Nanobody side chains against a UPF0235 protein

The surface this nanobody covers is a patch of helix, strand and loop, with both hydrophobic and charged side chains, on UPF0235 protein DCY48_00900 from a Candidatus Magasanikbacteria bacterium. All structures and binding effects here come from modelling, and none has been measured.

Target sequence: MQRISITVAPRSSTNTFVGLLPDGSVKIKLRAVPADGEANKALVSFLSKTWHVRKTDMRIISGFSSRKKILEIQDDTFSLDAALKLFQNKH

Starting nanobody: EVQLVESGGGLVQPGGSLRLSCAASGGRSSIDTWGWFRQAPGKEREFVAAILTDGDLIAYADSVKGRFTISADNSKNTAYLQMNSLKPEDTAVYYCAKVRRGAGFDWGQGTLVTVSS

Co-folded model of the target and the binder:
Amino acid sequence: MQRISITVAPRSSTNTFVGLLPDGSVKIKLRAVPADGEANKALVSFLSKTWHVRKTDMRIISGFSSRKKILEIQDDTFSLDAALKLFQNKH
Amino acid sequence: EVQLVESGGGLVQPGGSLRLSCAASGGRSSIDTWGWFRQAPGKEREFVAAILTDGDLIAYADSVKGRFTISADNSKNTAYLQMNSLKPEDTAVYYCAKVRRGAGFDWGQGTLVTVSS
């Protein structure tokens, strides 16, 4: 079980990884609007596709209405280091 | 378990172009994300570009933005990297990757790209 700090930028032109922020969070742009639940659904859907992790193995445990969120992943095969290498842009 | 075979590498002059291909075989599972990485002699393998198989996500390393274009053809189970305006700094072995469950990678064996006058 791993926990990941995420910073969401909603209302973007694309869904994409921006990079790792200085505070240790992963910045992600989402097309979704910031209405309750829509950004969270979009985030989980995007990461499920990108990291090949089942949606049912992911949940937001903090920051449901905040741009800063904590995601919990219950997939024993998951590697955060590997996941970040695929889209890593150092800033 | 999927096997990845890169092709299209070679020797090219600065300012030239190459198109790399990566064909996948042996896997049957849905494959959601393709990636390209590269490794220059004595350096760590570094990210170049990535795309979802549905074409929705494109990410590029800052060093290649505007010069490289990643694409995929799902009917051929193949990814491509179009490399334009090549520089000597692009010299590396280029590796194709596919994301497997849990964000791990299946890697190809690499194709050498040499950019030299």

Numbering runs sequentially along each chain, not by an antibody scheme. Every replacement is made in the binder, and each trial is compared with the working design, the best so far.

Q: In trial 1, Leu57 in CDR2 rests against the target's Thr16, Phe46 and Phe87. Does predicted binding survive Leu57 to Phe intact?

A: No, it weakens sharply, and no reliable pose emerges. The rigid ring may be too bulky for the space leucine fills.

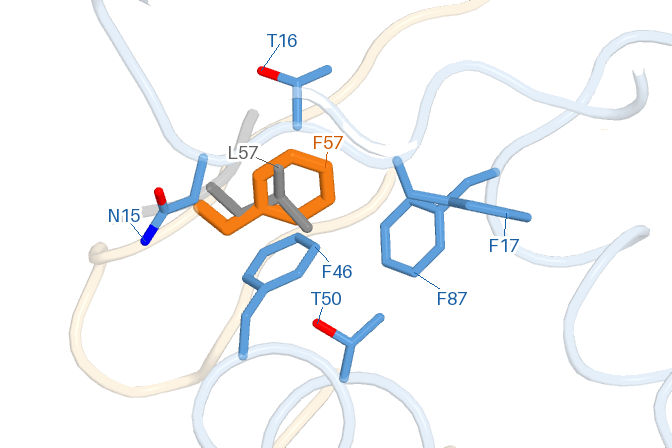
Leu57 to Phe near target Thr16, Phe46 and Phe87, with the old side chain gray, the new one orange and target residues blue. Only one of the repeated predictions is pictured each time, with dashes for its possible hydrogen bonds; the description keeps to bonds found in a majority of the models.

Q: Trial 2 pairs Leu52 to Val in CDR2 with Phe105 to Val in CDR3. Leu52 packs against target Lys49, and Phe105 against target Ala82 and Leu86. True or false: the pair favors predicted binding.

A: False; it disfavors binding and leaves the pose uncertain. Valine may be too short at either site.

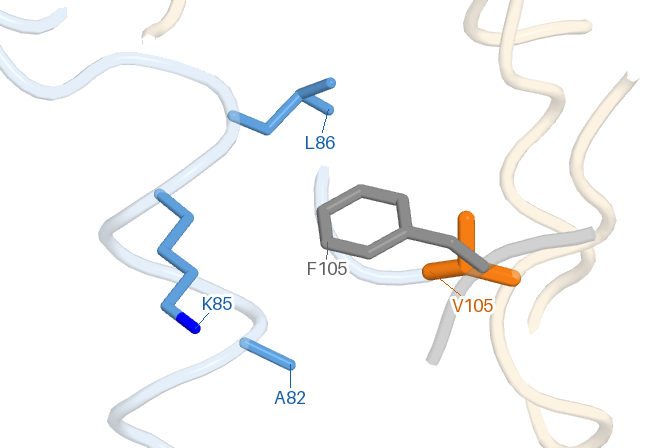
Phe105 to Val, overlaid on the earlier pose by target Ala82, Lys85 and Leu86.

Q: Trial 3 combines Phe105 to Val with Asp32 to Asn in CDR1, where the aspartate hydrogen-bonds to target His52. Is this variant predicted to bind more strongly?

A: No, it appears to bind far more weakly, with no trustworthy pose. Losing the charge beside the histidine may compound poorer packing at 105.

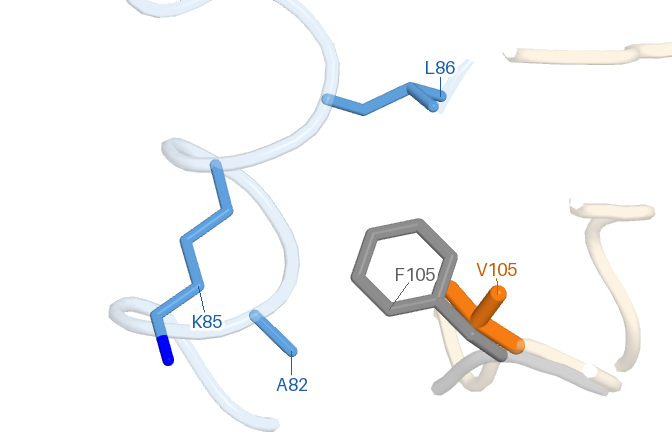
Phe105 to Val, superimposed on the earlier pose near target Ala82 and Leu86.

Q: Trial 4 makes Arg100 to Glu and Phe105 to Leu in CDR3. Arg100 only grazes target Trp51 and His52, while Phe105 covers target Ala82 and Leu86. Quick check on the prediction: gain, loss or wash?

A: A large loss, without a settled pose. Leucine stays hydrophobic, so the charge reversal is a plausible suspect, though the sparse contacts of Arg100 do not explain it.

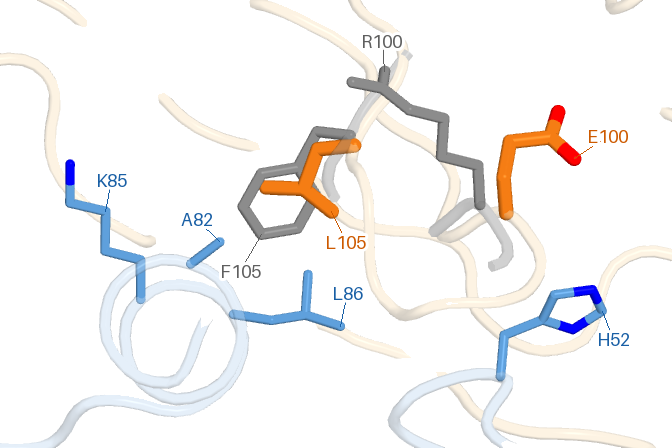
Arg100 to Glu and Phe105 to Leu, overlaid on the earlier pose by target His52 and Leu86.

Q: Trial 5 tries Phe105 to Asp alone, removing the ring from target Ala82 and Leu86. Is predicted binding better, worse or the same?

A: Worse, and the binder cannot be placed with confidence. A carboxylate probably pays to shed water against this nonpolar patch and finds no partner there.

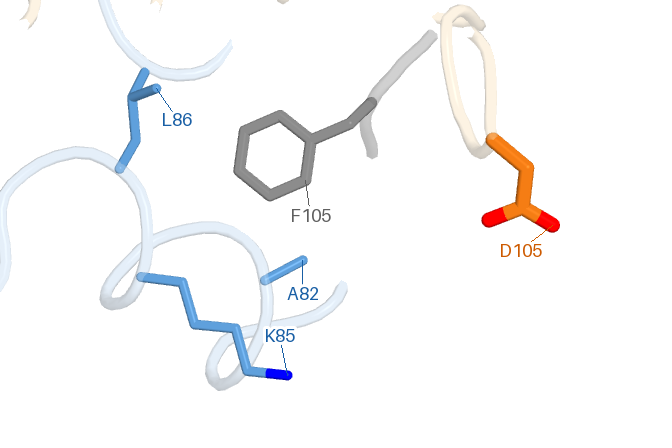
Phe105 to Asp, placed on the earlier pose beside target Ala82, Lys85 and Leu86.

Q: Trial 6 changes the residue lying against target Lys49. Does modelled binding survive Leu52 to Asp intact?

A: No, it weakens greatly, leaving no dependable pose. An acid beside lysine sounds attractive, but binder Asp54 already pairs with that charge. Leucine probably serves to cover the lysine's hydrocarbon stem.

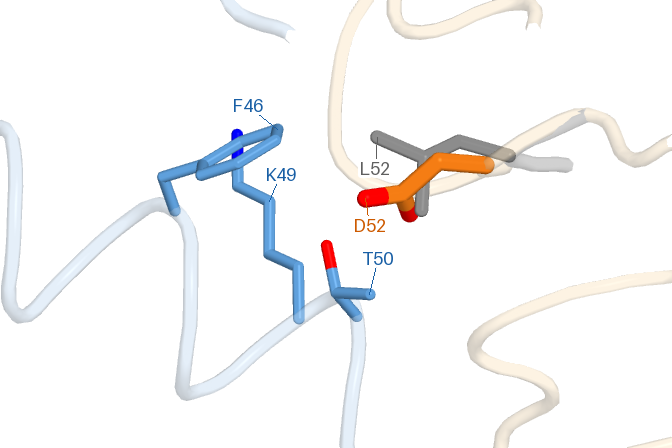
Leu52 to Asp, overlaid on the earlier pose near target Phe46, Lys49 and Thr50.

Q: Trial 7 makes Arg101 to Ser and Gly102 to Gln in CDR3. Arg101 forms a salt bridge with target Asp75 but lies near the like-charged target Arg54. Gly102 makes backbone hydrogen bonds with target His52 and Ser79. True or false: the pair favors predicted binding.

A: False; it strongly disfavors binding, and the pose is unresolved. Serine gives up the salt bridge, and glutamine may crowd the closely paired backbones.

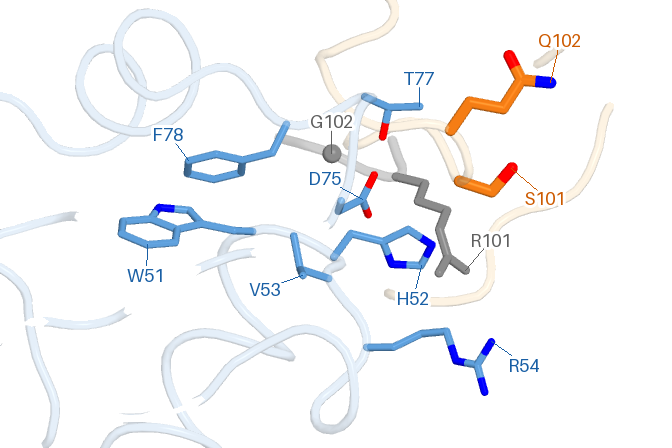
Arg101 to Ser and Gly102 to Gln, superimposed on the earlier pose near target His52, Arg54 and Asp75.

Q: Trial 8 makes Thr33 to Tyr in CDR1 and Asp56 to Asn in CDR2. Thr33 hydrogen-bonds to the backbone of target Thr50 and touches target Leu86, while Asp56 forms a salt bridge with target Arg31. Is stronger binding predicted?

A: No, it appears weaker, with no clear pose. Tyrosine may not fit the threonine's niche, and asparagine cannot keep the charge pairing.

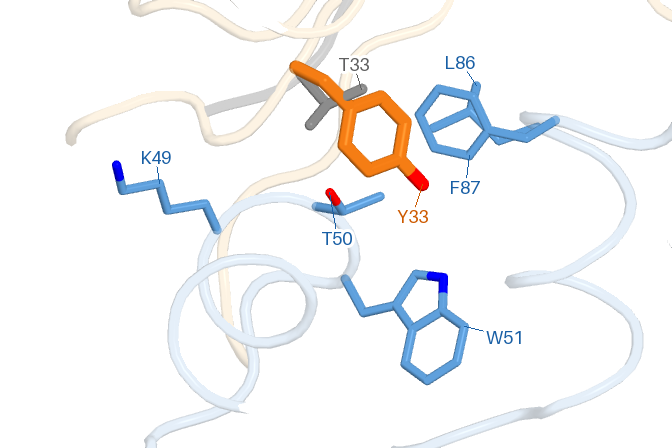
Thr33 to Tyr, overlaid on the earlier pose by target Thr50 and Leu86.

Q: Trial 9 joins Leu57 to Ile with Arg101 to Asn. The leucine contacts target Thr16, Phe46 and Phe87, and the arginine pairs with target Asp75. Predicted gain, loss or wash?

A: A heavy loss, and the pose is in doubt. The missing salt bridge could account for it, as could isoleucine's branching close to the backbone.

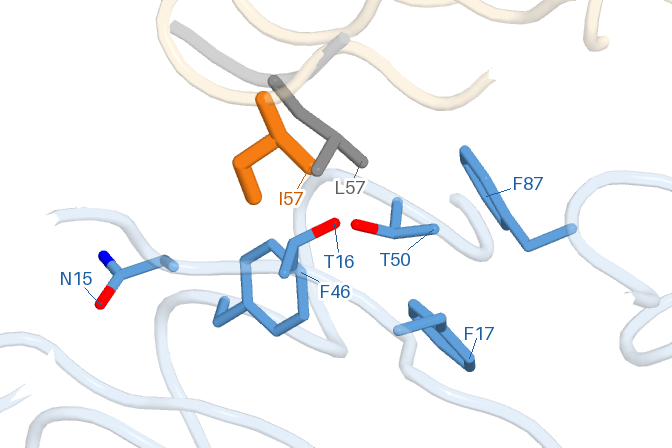
Leu57 to Ile, placed on the earlier pose among target Thr16, Phe46 and Phe87.

Q: Trial 10 makes Asp32 to Glu and Thr33 to Pro, at the residues that hydrogen-bond to target His52 and Thr50 respectively. Is predicted binding better, worse or the same?

A: Much worse, with no credible pose. Glutamate may overreach the histidine, while proline lacks a hydrogen-bond donor and could distort CDR1.

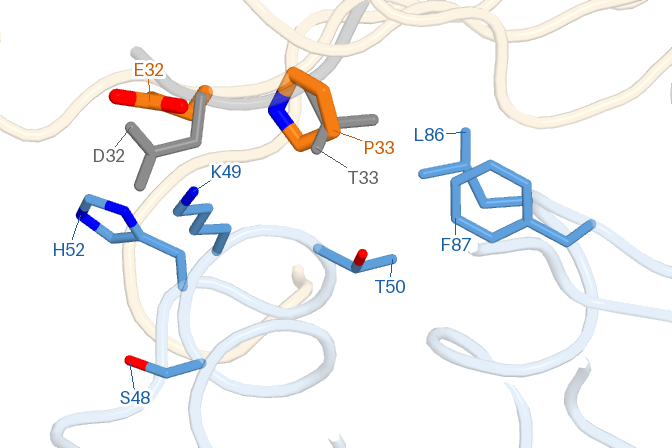
Asp32 to Glu and Thr33 to Pro, overlaid on the earlier pose near target Thr50 and His52.

Q: Trial 11 alters CDR1, where Asp32 bonds to target His52 and Gly35 just brushes target Leu86. Does predicted binding survive Asp32 to Asn with Gly35 to Asp?

A: No, it falls steeply, and no firm pose is found. Asp35 may bury a charge beside the leucine, although Asn32 has also appeared in another weak variant.

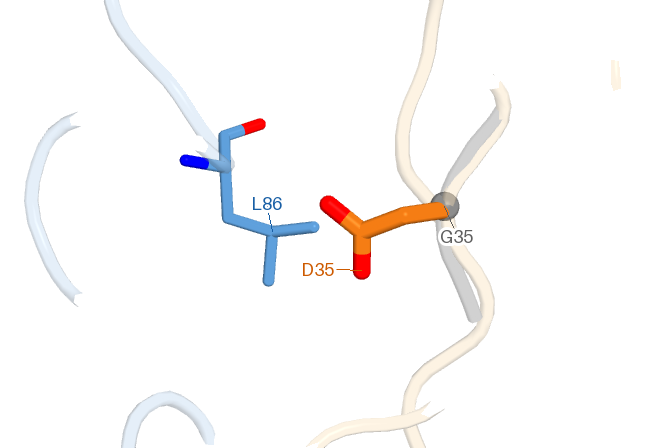
Gly35 to Asp, superimposed on the earlier pose beside target Leu86.

Q: Trial 12 makes Arg100 to Lys and Arg101 to Leu. The first arginine skims target Trp51 and His52, and the second pairs with target Asp75. True or false: this favors modelled binding.

A: False; it disfavors binding by a wide margin, with an uncertain pose. Lysine conserves its charge, so suspicion falls on the salt bridge lost at 101, which is never tested alone.

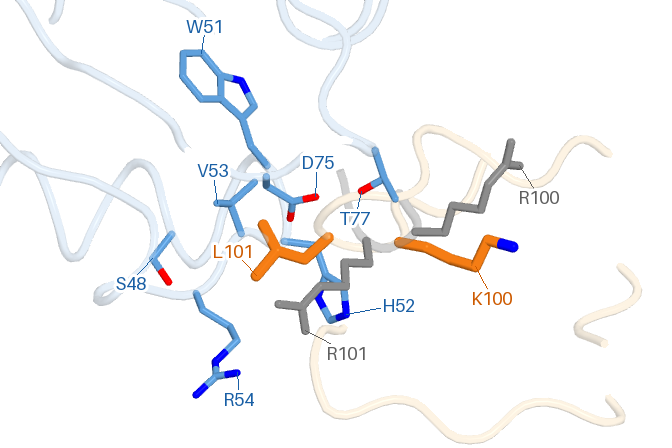
Arg100 to Lys and Arg101 to Leu, overlaid on the earlier pose near target His52, Arg54 and Asp75.

Q: Trial 13 makes Thr53 to Ser in CDR2 and Phe105 to Leu. Thr53 has no lasting target contact, and Phe105 lies on target Ala82 and Leu86. Is the variant predicted to bind more strongly?

A: Yes, it appears to, and both replacements enter the working design. Leu105 keeps the Leu86 contact, and Ser53 still has no steady partner. Binder Asp56 gains a hydrogen bond to target Asn15, while binder Ala50 and Ala59 lose their packing on target Leu86 and Phe87 respectively. The binder may settle a little differently, but neither replacement can be credited alone. Leucine is evidently acceptable at 105, which points toward Glu100 as the trouble in trial 4.

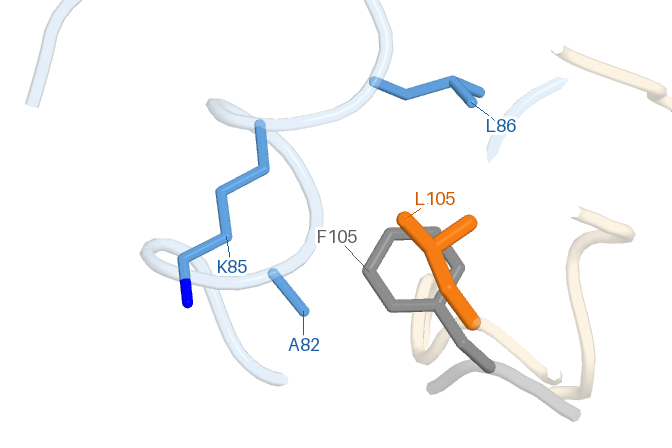
Phe105 to Leu beside target Ala82, Lys85 and Leu86.

Q: Trial 14 makes Leu52 to Asp and Leu105 to Gln, at leucines touching target Lys49 and Leu86 respectively. Predicted gain, loss or wash?

A: A severe loss, with no reliable pose. Both sites trade hydrophobic packing for polar groups, but Asp52 was very damaging alone, so little is learned about glutamine.

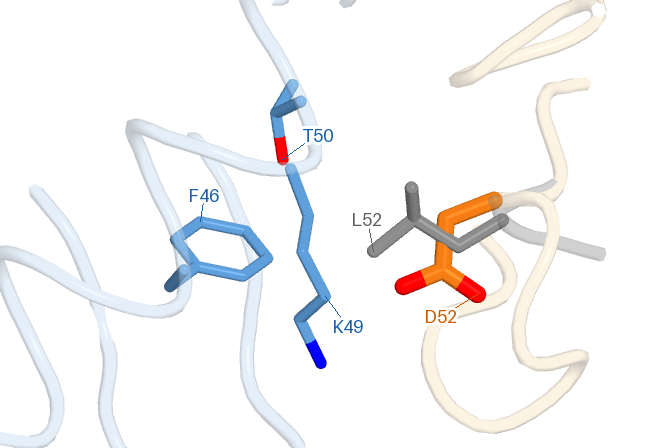
Leu52 to Asp, placed on the earlier pose by target Phe46 and Lys49.

Q: Trial 15 makes Ala103 to Gly and Gly104 to His in CDR3. Ala103 has a backbone hydrogen bond with target Trp51 and packs against target Trp51, Phe78 and Ala83. Gly104 hardly reaches target Ala82. Is predicted binding better, worse or the same?

A: Better, and both are carried forward. Gly103 gives up the packing but makes backbone bonds with both Trp51 and Ala83. His104 rests on Ala82 and hydrogen-bonds to the backbone of target Thr77, while binder Phe47 loses contact with target Phe87. Removing the methyl may let the loop sit closer as histidine adds an anchor, though their shares are unknown.

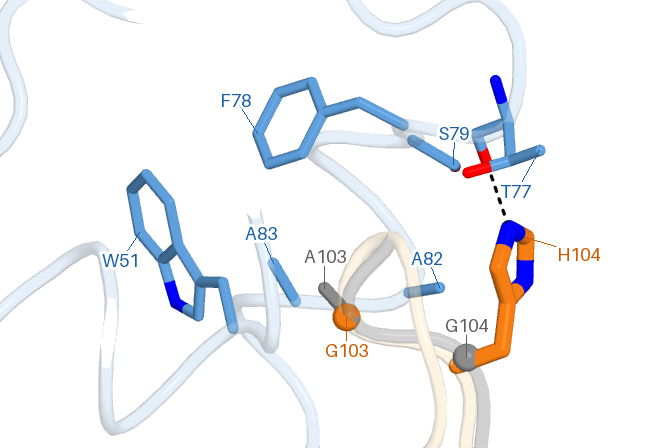
Ala103 to Gly and Gly104 to His near target Trp51, Thr77, Ala82 and Ala83.

Q: In trial 16, Arg100 lightly touches target Trp51 and His52, and Leu105 packs against target Leu86. Does predicted binding survive Arg100 to Ile with Leu105 to Thr?

A: No, it weakens. Ile100 remains just as marginal a contact, and Thr105 only grazes target Ala82 and Leu86. Lost packing from the shorter, more polar threonine is a likely contributor.

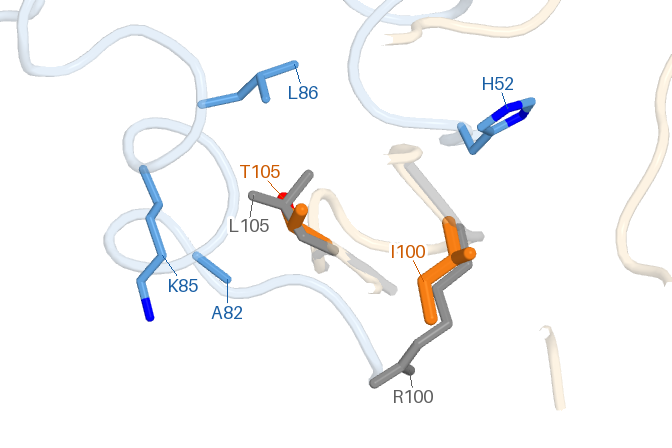
Arg100 to Ile and Leu105 to Thr near target His52, Ala82 and Leu86.

Q: Trial 17 makes Ala59 to Gln in CDR2, where alanine scarcely meets target Thr16. True or false: this favors predicted binding.

A: True, and Gln59 joins the working design. It packs against Thr16 and hydrogen-bonds to the backbone of target Phe17. Binder Phe47 regains target Phe87, and binder Asp56 adds a backbone bond to target Asn15. Glutamine seems long enough to reach the strand and offer its backbone a polar partner.

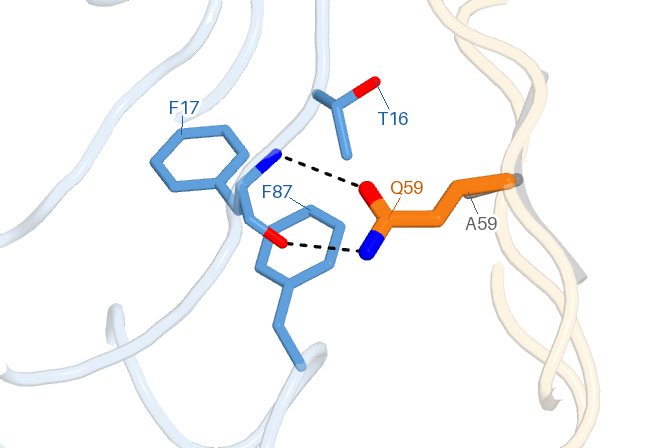
Ala59 to Gln beside target Thr16, Phe17 and Phe87.

Q: Trial 18 makes Arg101 to His and Gly103 to Trp. Arg101 pairs with target Asp75, and Gly103 bonds to the backbones of target Trp51 and Ala83. Is stronger binding predicted?

A: No, it appears far weaker, and the pose is unsettled. Histidine is shorter than arginine and mostly neutral, and tryptophan probably cannot fit where the backbones meet.

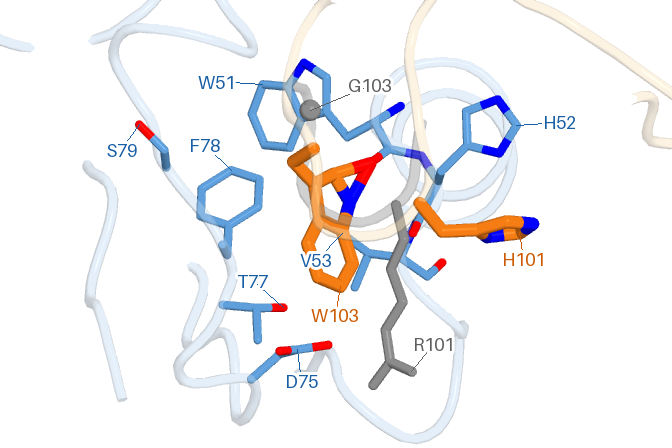
Arg101 to His and Gly103 to Trp, overlaid on the earlier pose near target Trp51, Asp75 and Phe78.

Q: Trial 19 makes Gly35 to Met and Asp56 to Tyr. Gly35 sits at the fringe of target Leu86. Asp56 hydrogen-bonds to target Asn15 and forms salt bridges with target Arg31 and Lys49. Predicted gain, loss or wash?

A: A large loss, with no convincing pose. Tyrosine forfeits both salt bridges, and methionine may crowd the space beside Leu86.

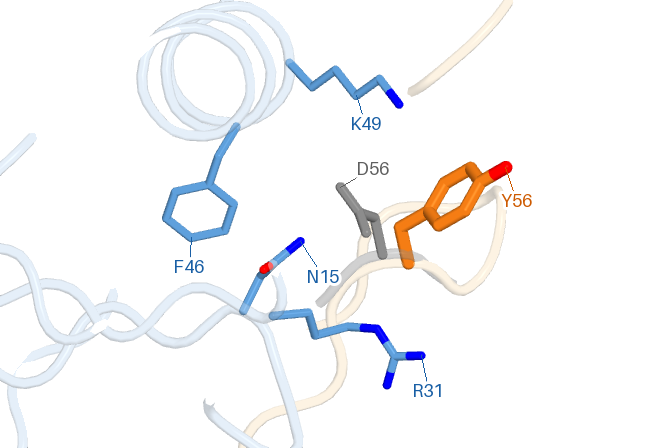
Asp56 to Tyr, superimposed on the earlier pose among target Asn15, Arg31 and Lys49.

The best design is the one from trial 17, carrying Thr53 to Ser, Ala59 to Gln, Ala103 to Gly, Gly104 to His and Phe105 to Leu. It is predicted to bind far better than the start, with a confidently modelled interface.

Final nanobody: EVQLVESGGGLVQPGGSLRLSCAASGGRSSIDTWGWFRQAPGKEREFVAAILSDGDLIQYADSVKGRFTISADNSKNTAYLQMNSLKPEDTAVYYCAKVRRGGHLDWGQGTLVTVSS

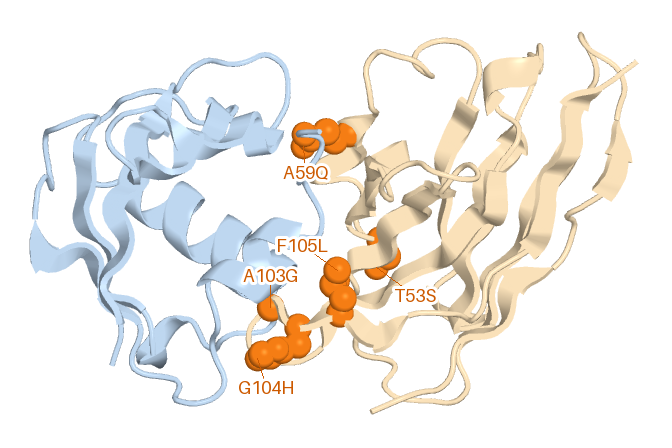
The final complex, with the target pale blue, the binder pale orange and side chains that differ from the start as orange spheres.

Against this target, the predictions favor hydrophobic cover for its Phe46, Leu86 and Phe87, supplied by binder Phe37, Phe47, Ala50 and leucines at 52, 57 and 105. Around that core they favor matched polar partners: binder Asp54 and Asp56 for target Lys49 and Arg31, Arg101 for target Asp75, and Asp32 and Thr33 for target His52 and Thr50. Glycines at binder 102 and 103 suit close backbone pairing, while Gln59 and His104 reach the backbones of target Phe17 and Thr77.

The predictions most clearly disfavor acids at binder 52 or 105 and phenylalanine at 57. On the weaker evidence of paired replacements, they also argue against short side chains at 105, added bulk at 33, 35, 102 or 103, and giving up the charges at 32, 56, 100 or 101.